# Redesigning a minibinder against a probable butyrate kinase

The target is a probable butyrate kinase from Deinococci.

Target sequence: MYPGVVRVFAINPGSTSTKLALLEVDASEARLLEEEVVRHAPAPSLAADLERRREQVLTQAQAWAPFDALAARGGLLGPLPAGVYVVDEAMVRVCLEAPHGAHPANLAAPLALELARRYGVPAFVVDPPTVDELEEVNRISGAPGVPRRSRVHALNLRYTARKVAAELGARFEEVPLVGAHLGGGTSVVRFARGRMVDTNDALLGEGPFSPNRAGTVPVYGVIEKTARDGRQAARNFFGRASGFKGLLGTDDLRRVEARLDEPQVRLTTDAYALQVVKYMLGLAAGERPQAFFLTGAGARFGYVVRQIEARLSWAAPVHVHPGEFEMQALATGAWRALSGQENPKRMDEVRHGSAGL

Starting binder sequence: MDEDLSREERLEVILKIVDEDPVFNEFLYEDLDDEGVEYVRRRFAAYLLELYEKAGGGDVESEVRRQLKEQKKEEIFEAFRKRIGR

Backbone model:
Amino acid sequence: MYPGVVRVFAINPGSTSTKLALLEVDASEARLLEEEVVRHAPAPSLAADLERRREQVLTQAQAWAPFDALAARGGLLGPLPAGVYVVDEAMVRVCLEAPHGAHPANLAAPLALELARRYGVPAFVVDPPTVDELEEVNRISGAPGVPRRSRVHALNLRYTARKVAAELGARFEEVPLVGAHLGGGTSVVRFARGRMVDTNDALLGEGPFSPNRAGTVPVYGVIEKTARDGRQAARNFFGRASGFKGLLGTDDLRRVEARLDEPQVRLTTDAYALQVVKYMLGLAAGERPQAFFLTGAGARFGYVVRQIEARLSWAAPVHVHPGEFEMQALATGAWRALSGQENPKRMDEVRHGSAGL
Amino acid sequence: MDEDLSREERLEVILKIVDEDPVFNEFLYEDLDDEGVEYVRRRFAAYLLELYEKAGGGDVESEVRRQLKEQKKEEIFEAFRKRIGR
């Protein structure tokens, strides 16, 4: 494999727009060359939405060609090991049939496959959102038939963990790390052997609270809310109307930061930081990490970072990489496949990360 | 005055109706994050806009609310479910 610089066209479809980027990638970095956000009117089906986005995405690919690969945001593919996946017809079928739910990211692989065929280059998905690599012991909750599951921001967390490993002079596949992604969800992960062997469920299962999600709450509170208001209302309450939004009236951490002089805002923010610390230290019980790390847009919140650092530094160094590196992570994953650093997987050939309960 | 509304403005009216009606919650899946929820919300609104247009127009709010209240609600559920892959 030629170890030179490669050009990667990255595709990240959102609800109302598609983010497109052209990146130049080598062993050291992924540099953003071009970026475009293409807006789309909503369509009434996945198939109609794909067709609506197709022409604008093809036009942008023509403007930015040549490139050596496509890198697509992963859709809802069900539980899988982390890593780089070949975009093939089997993956595209799952994205469009959507047995795991409709999501705009489901359109990335179909678009990428079409472009790959048109330009004669490979297409990859990197660390899809339903990656689950929990070790068996970490799947057991205290309740029969209620297993734990991993639902974390795998793409950004794994990209940042590789960066931290390099800063330590260590191999990602060997170094024990504990990281947190502070963003729209709050994700905490223990890395061992390059795998996310223990995590929370940042959507609705467990962990620190987030801008709009409750995180872990006392079980009897969930029972009482559900009994009073019904299953649908309780799901919306804990999953979308809690966290900073429910407690302070905003899920915008910049507005929270601007209001830190208010006693209730500071108290709530202190609780958030302490919950992050508690989950990170709890995961560290599995193996002493060589470092902790923080990432996500919330890692720009200086007060929160200082509170977390103060409570973790006694155990290991804390590395802070604020921001979300999704486009870089996609492009770097494609580079690893092209350069031979990682053998890409095929979705239908790998075991799903289901628990043996 | 709905006669003067753009398609986009009509969609915004429908989005407000969707936010008020619990029928939208029938399509919330366990693995949907906020972006996925917004995606389903807007697609349902786009489907209702399609139905409004096929009905021949008129006051968008009145027509869409009428469709959601009547016996068509069950048909709307089934048709939309097929469109989102479930």

All structures and effects on binding described here come from computation, not from experiment.

## Round 1: D33Y, E35T and R42H

Against the target, the variant carrying D33Y, E35T and R42H is predicted to perform far worse than the baseline, which for now is the starting design.

In the baseline, the binder's loop residue D33 hydrogen-bonds to target H103. Nearby in helix 3, E35 forms a salt bridge with target R73 and rests against H103 and P104, while binder R42 lies against target T16 and P42. The variant cannot be placed reliably on the target, so its contacts are unknown. Removing carboxylates that have polar partners is a plausible cause, but no single replacement can be blamed. The baseline stays.

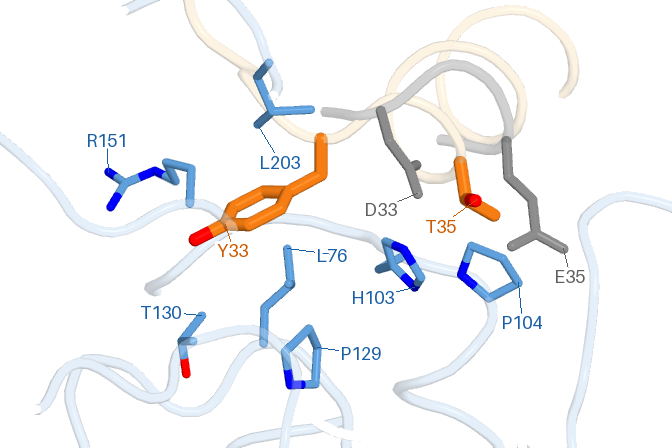
E35T and D33Y near target H103, P104 and R151, with old side chains in gray, new ones in orange and target residues in blue. In every panel, a dashed line is a polar contact in that particular model; a bond that most other predictions lack is treated as absent in the text.

## Round 2: N25A, D31T and D33N

With N25A, D31T and D33N, the binder's predicted hold on the target is much weaker.

Binder N25, in helix 2, normally contacts target Q232 and hydrogen-bonds to N236, a bond an alanine side chain cannot make. In the following loop, D31 forms salt bridges with target R149 and R151. Replacing both D31 and D33 with neutral residues takes negative charge away from an arginine-rich part of the target, which may contribute to the loss. No dependable bound structure emerges to check this, and the set is discarded.

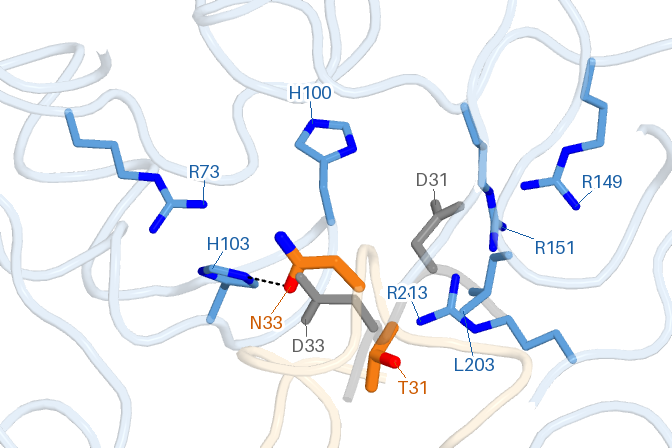
D33N and D31T with target H103, R149, R151 and R213.

## Round 3: G36A

The G36A binder is expected to bind more weakly than the baseline.

Binder G36, in helix 3, only grazes target H103 and P104. The added methyl group presses against H103, and binder Y29 gains contact with target R235, but binder D34 loses its hydrogen bond to target N212. The methyl may shift the helix slightly in this setting, although the contacts do not establish a cause. Glycine is retained.

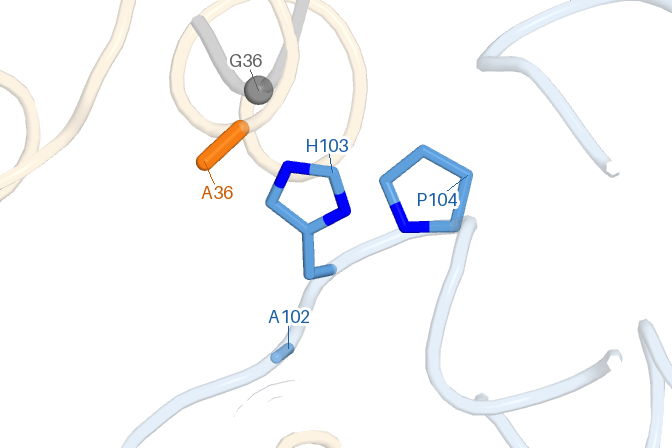
G36A beside target A102, H103 and P104.

## Round 4: E26L, L32I and D33E

As for E26L, L32I and D33E, the binder ends up with much poorer predicted binding.

Binder E26, in helix 2, has no lasting target contact, and loop residue L32 just brushes target L76 and A102. D33E keeps the charge next to target H103 but lengthens the side chain, while L32I moves a branch closer to the backbone. Either could disturb a closely fitted loop, but the modelled complex is too uncertain to tell. D33 has now changed in each variant lacking a reliable placement, though always with other replacements. The baseline stands.

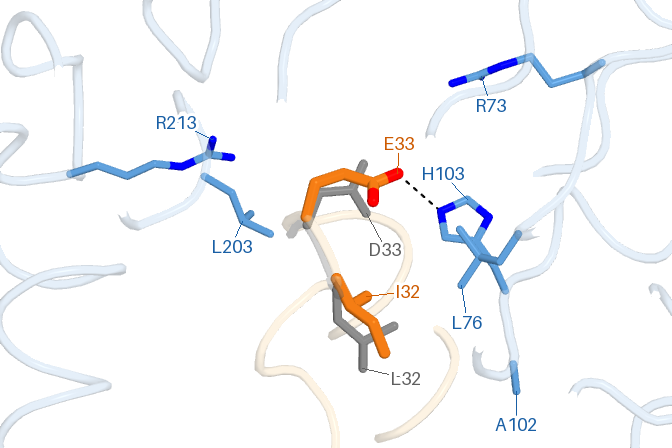
D33E and L32I near target L76, A102 and H103.

## Round 5: R42L

Predicted affinity after R42L stands above that of the baseline.

Arginine at this position in the binder's helix 3 contacts target T16 and P42 without forming a salt bridge. Leucine keeps only the contact with P42, and its compact hydrocarbon side chain probably suits the proline ring better than a long, charged one does. The neighbors also adjust: binder E35 gains a backbone hydrogen bond to target S15, binder R43 settles against target P44, and binder Y39 loses contact with S15. This variant becomes the baseline.

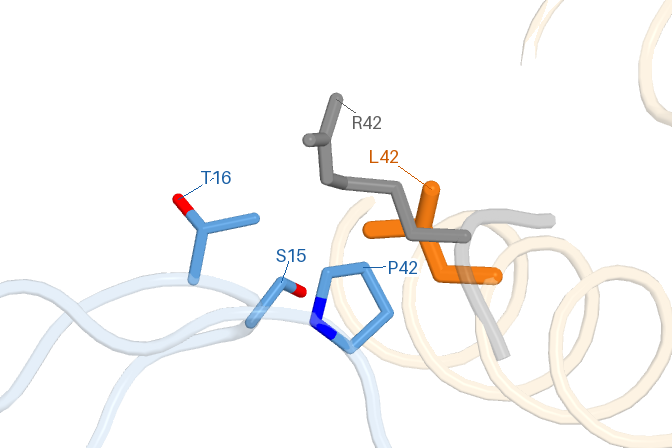
R42L with target S15, T16 and P42.

## Round 6: D34W, R43D and R83Q

If you make D34W, R43D and R83Q in this binder, predicted binding to the target drops sharply.

In the baseline's helix 3, D34 forms salt bridges with target R213 and R240. Binder R43 lies against target P42 and P44, hydrogen-bonds to the backbone of A43 and pairs with D49, though it also sits near the like charge of R53. Binder R83, in helix 5, only skims target P44, S45 and L46.

The variant has no trustworthy bound arrangement. Tryptophan cannot make the salt bridges of D34, and aspartate at binder position 43 could repel target D49, but these effects cannot be separated. None of the replacements is kept.

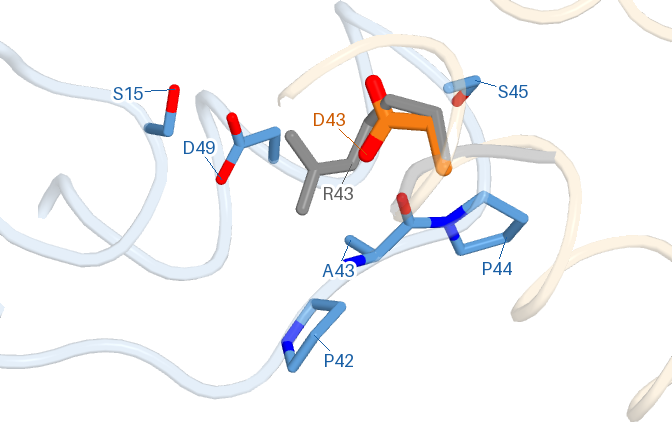
R43D, with the variant laid onto the baseline's pose, near target P42, A43, P44 and D49.

## Round 7: D59N

Against the target, the D59N variant performs on par with the baseline in the prediction.

Neither aspartate nor asparagine at this binder loop position makes a steady target contact, which probably explains why the charge matters little. Elsewhere, binder R43 gains contact with target A43, without evident benefit. The baseline is unchanged.

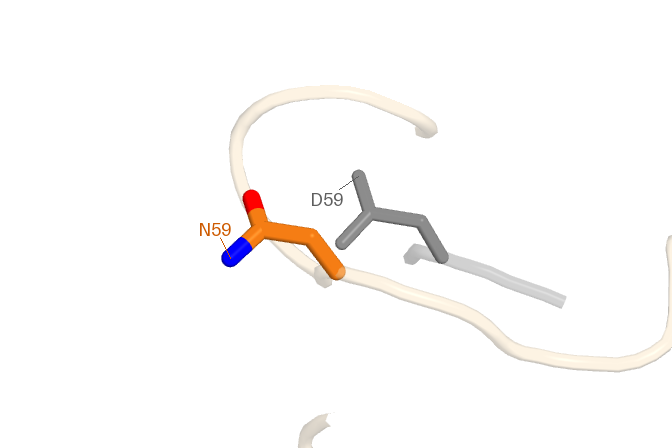
D59N, with no target residue close enough to be drawn.

## Round 8: D31R

In the D31R variant, the binder's computed hold on the target is essentially unchanged.

The charge reversal removes the salt bridges to target R149 and R151, leaving the new arginine in only faint contact with target G101 and A102. Binder R86 also gains contact with target P99. The salt bridges of D31 therefore appear dispensable here, perhaps because ion pairs exposed to water often give little net benefit. This also cautions against blaming round 2 on their loss alone. D31 remains in the baseline.

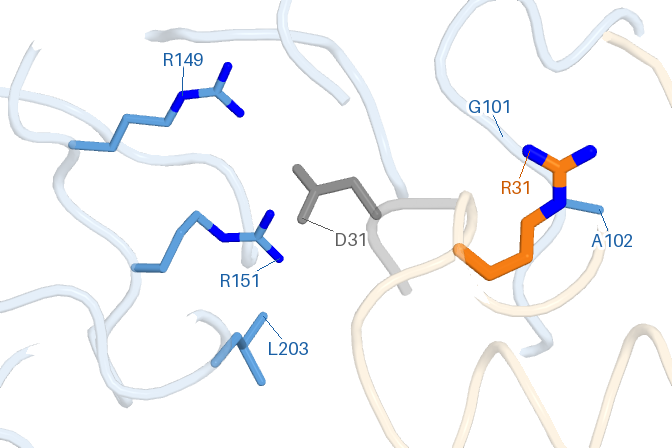
D31R with target G101, A102, R149 and R151.

## Round 9: L28Q, A46F and R83I

The binder with L28Q, A46F and R83I is predicted to bind more weakly than the baseline.

Binder A46, in helix 3, fits against target P42, A43 and P44. Phenylalanine keeps the contacts with A43 and P44, but target P42 loses contact with binder positions 42, 43 and 46. In the loop, binder Q28 reaches target R231 where leucine had no steady partner, and binder I83 barely reaches target A102. Binder E30 gains a backbone hydrogen bond to target R149, and binder E35 rearranges against target G14 and S15.

The bulky ring may push helix 3 away from P42, although A46F is not tested alone. The set is not carried forward.

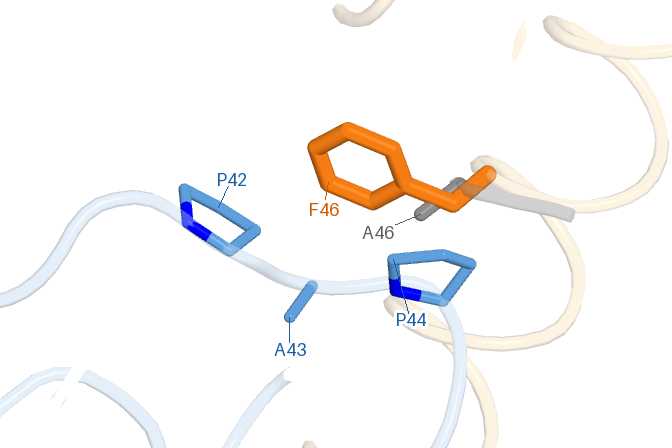
A46F against target P42, A43 and P44.

## Round 10: E26D

As for E26D, the binder is expected to bind about as well as before.

In this baseline, binder E26 lightly touches target Q232. The shorter aspartate rests against Q232 and forms a salt bridge with target R231, while binder R83 gains a backbone-to-backbone hydrogen bond with target L46. The cost of stripping water from the new polar pairs may offset what they add. The baseline keeps E26.

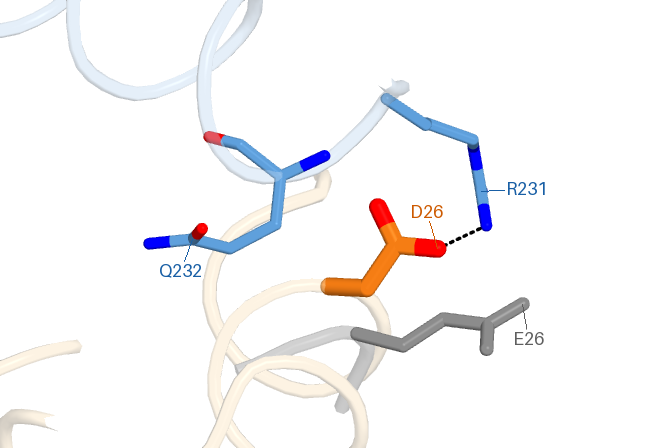
E26D beside target R231 and Q232.

## Round 11: R83V

Computed affinity after R83V stands level with that of the baseline.

Like arginine, valine makes only glancing contact with target P44 and S45, and it no longer reaches target L46. Binder E50 picks up contact with P44. The side chain at binder position 83 thus seems to contribute little, which suggests that its companions caused the losses in rounds 6 and 9. R83V is not adopted.

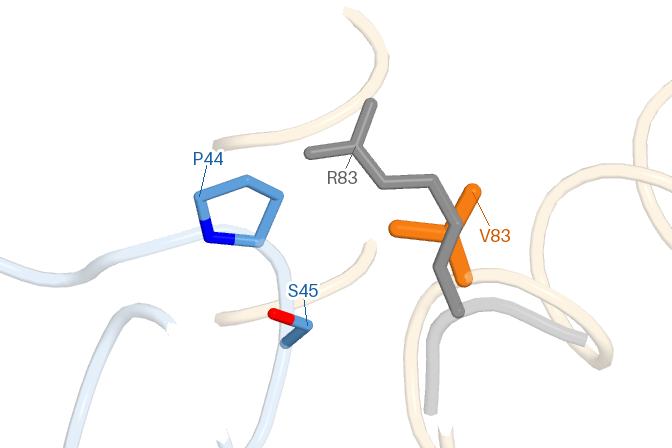
R83V near target P44 and S45.

## Round 12: M1S, Y29D and R43S

If you make M1S, Y29D and R43S in this binder, predicted binding to the target goes up.

Binder position 1 has no steady target contact before or after. Loop residue Y29 only grazes target Q232 and R235, whereas D29 lies against target G101. Binder S43 preserves the hydrogen bond to the backbone of target A43. It gives up arginine's contacts with target P42 and P44 and the salt bridge with D49, but also escapes the like charge of R53.

A neutral residue may suit a position that faces both D49 and R53, and D29 may suit the positively charged surroundings of the loop. Neither can take the credit alone. All three replacements enter the baseline.

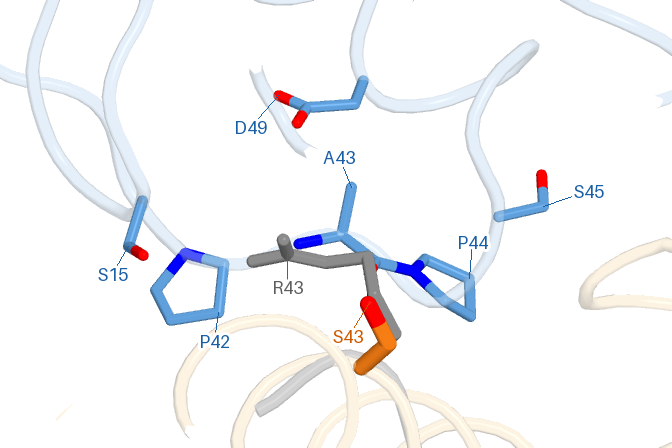
R43S with target P42, A43, P44 and D49.

## Round 13: G36A

Against the target, G36A in the current binder is predicted to perform about as well as the baseline.

As in round 3, alanine turns a faint touch on target H103 into closer packing. This time binder D34 loses no hydrogen bond, and binder N25 gains a backbone hydrogen bond to target Q232. The effect of the methyl group appears to depend on the surrounding sequence, but it helps in neither setting. G36 stays.

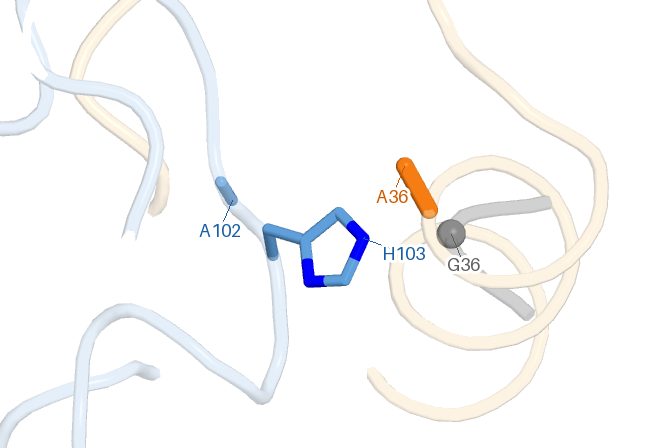
G36A beside target A102 and H103.

## The resulting design

The best design is the baseline from round 12, carrying M1S, Y29D, R42L and R43S. It is predicted to bind far better than the starting design, and its interface is modelled with confidence.

Final binder sequence: SDEDLSREERLEVILKIVDEDPVFNEFLDEDLDDEGVEYVRLSFAAYLLELYEKAGGGDVESEVRRQLKEQKKEEIFEAFRKRIGR

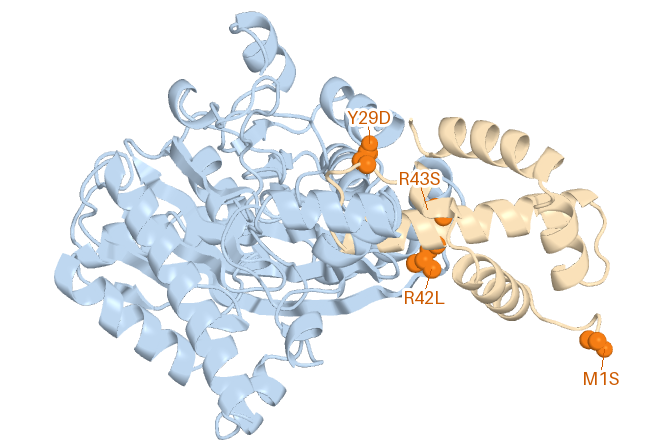
The whole final complex, with the target in pale blue, the binder in pale orange and the side chains that differ from the start as orange spheres.

## What this target wants from a binder

The predictions favor an interface built on binder helix 3 and the loop before it. Along target P42, A43 and P44, they favor nonpolar contact from binder L11, L42, A46 and Y47, with leucine at 42 the only gain traced to a single replacement. Binder Y39, never varied, supplies an aromatic ring against target L46, A102, H103 and P104 and a hydrogen bond to D49.

The favored design also keeps acidic side chains at binder positions 33, 34 and 35, facing target H103, R213 and R73 respectively. Every variant altering one of them fares far worse in prediction, though always alongside other replacements. A small, neutral hydrogen-bonding residue at binder position 43 and aspartate at 29 are favored as part of a set.

The predictions argue against alanine in place of binder G36 and, less directly, against bulk at 46 or a negative charge at 43. The single replacements at binder positions 26, 31, 59 and 83 make little difference, even where a salt bridge is gained or lost.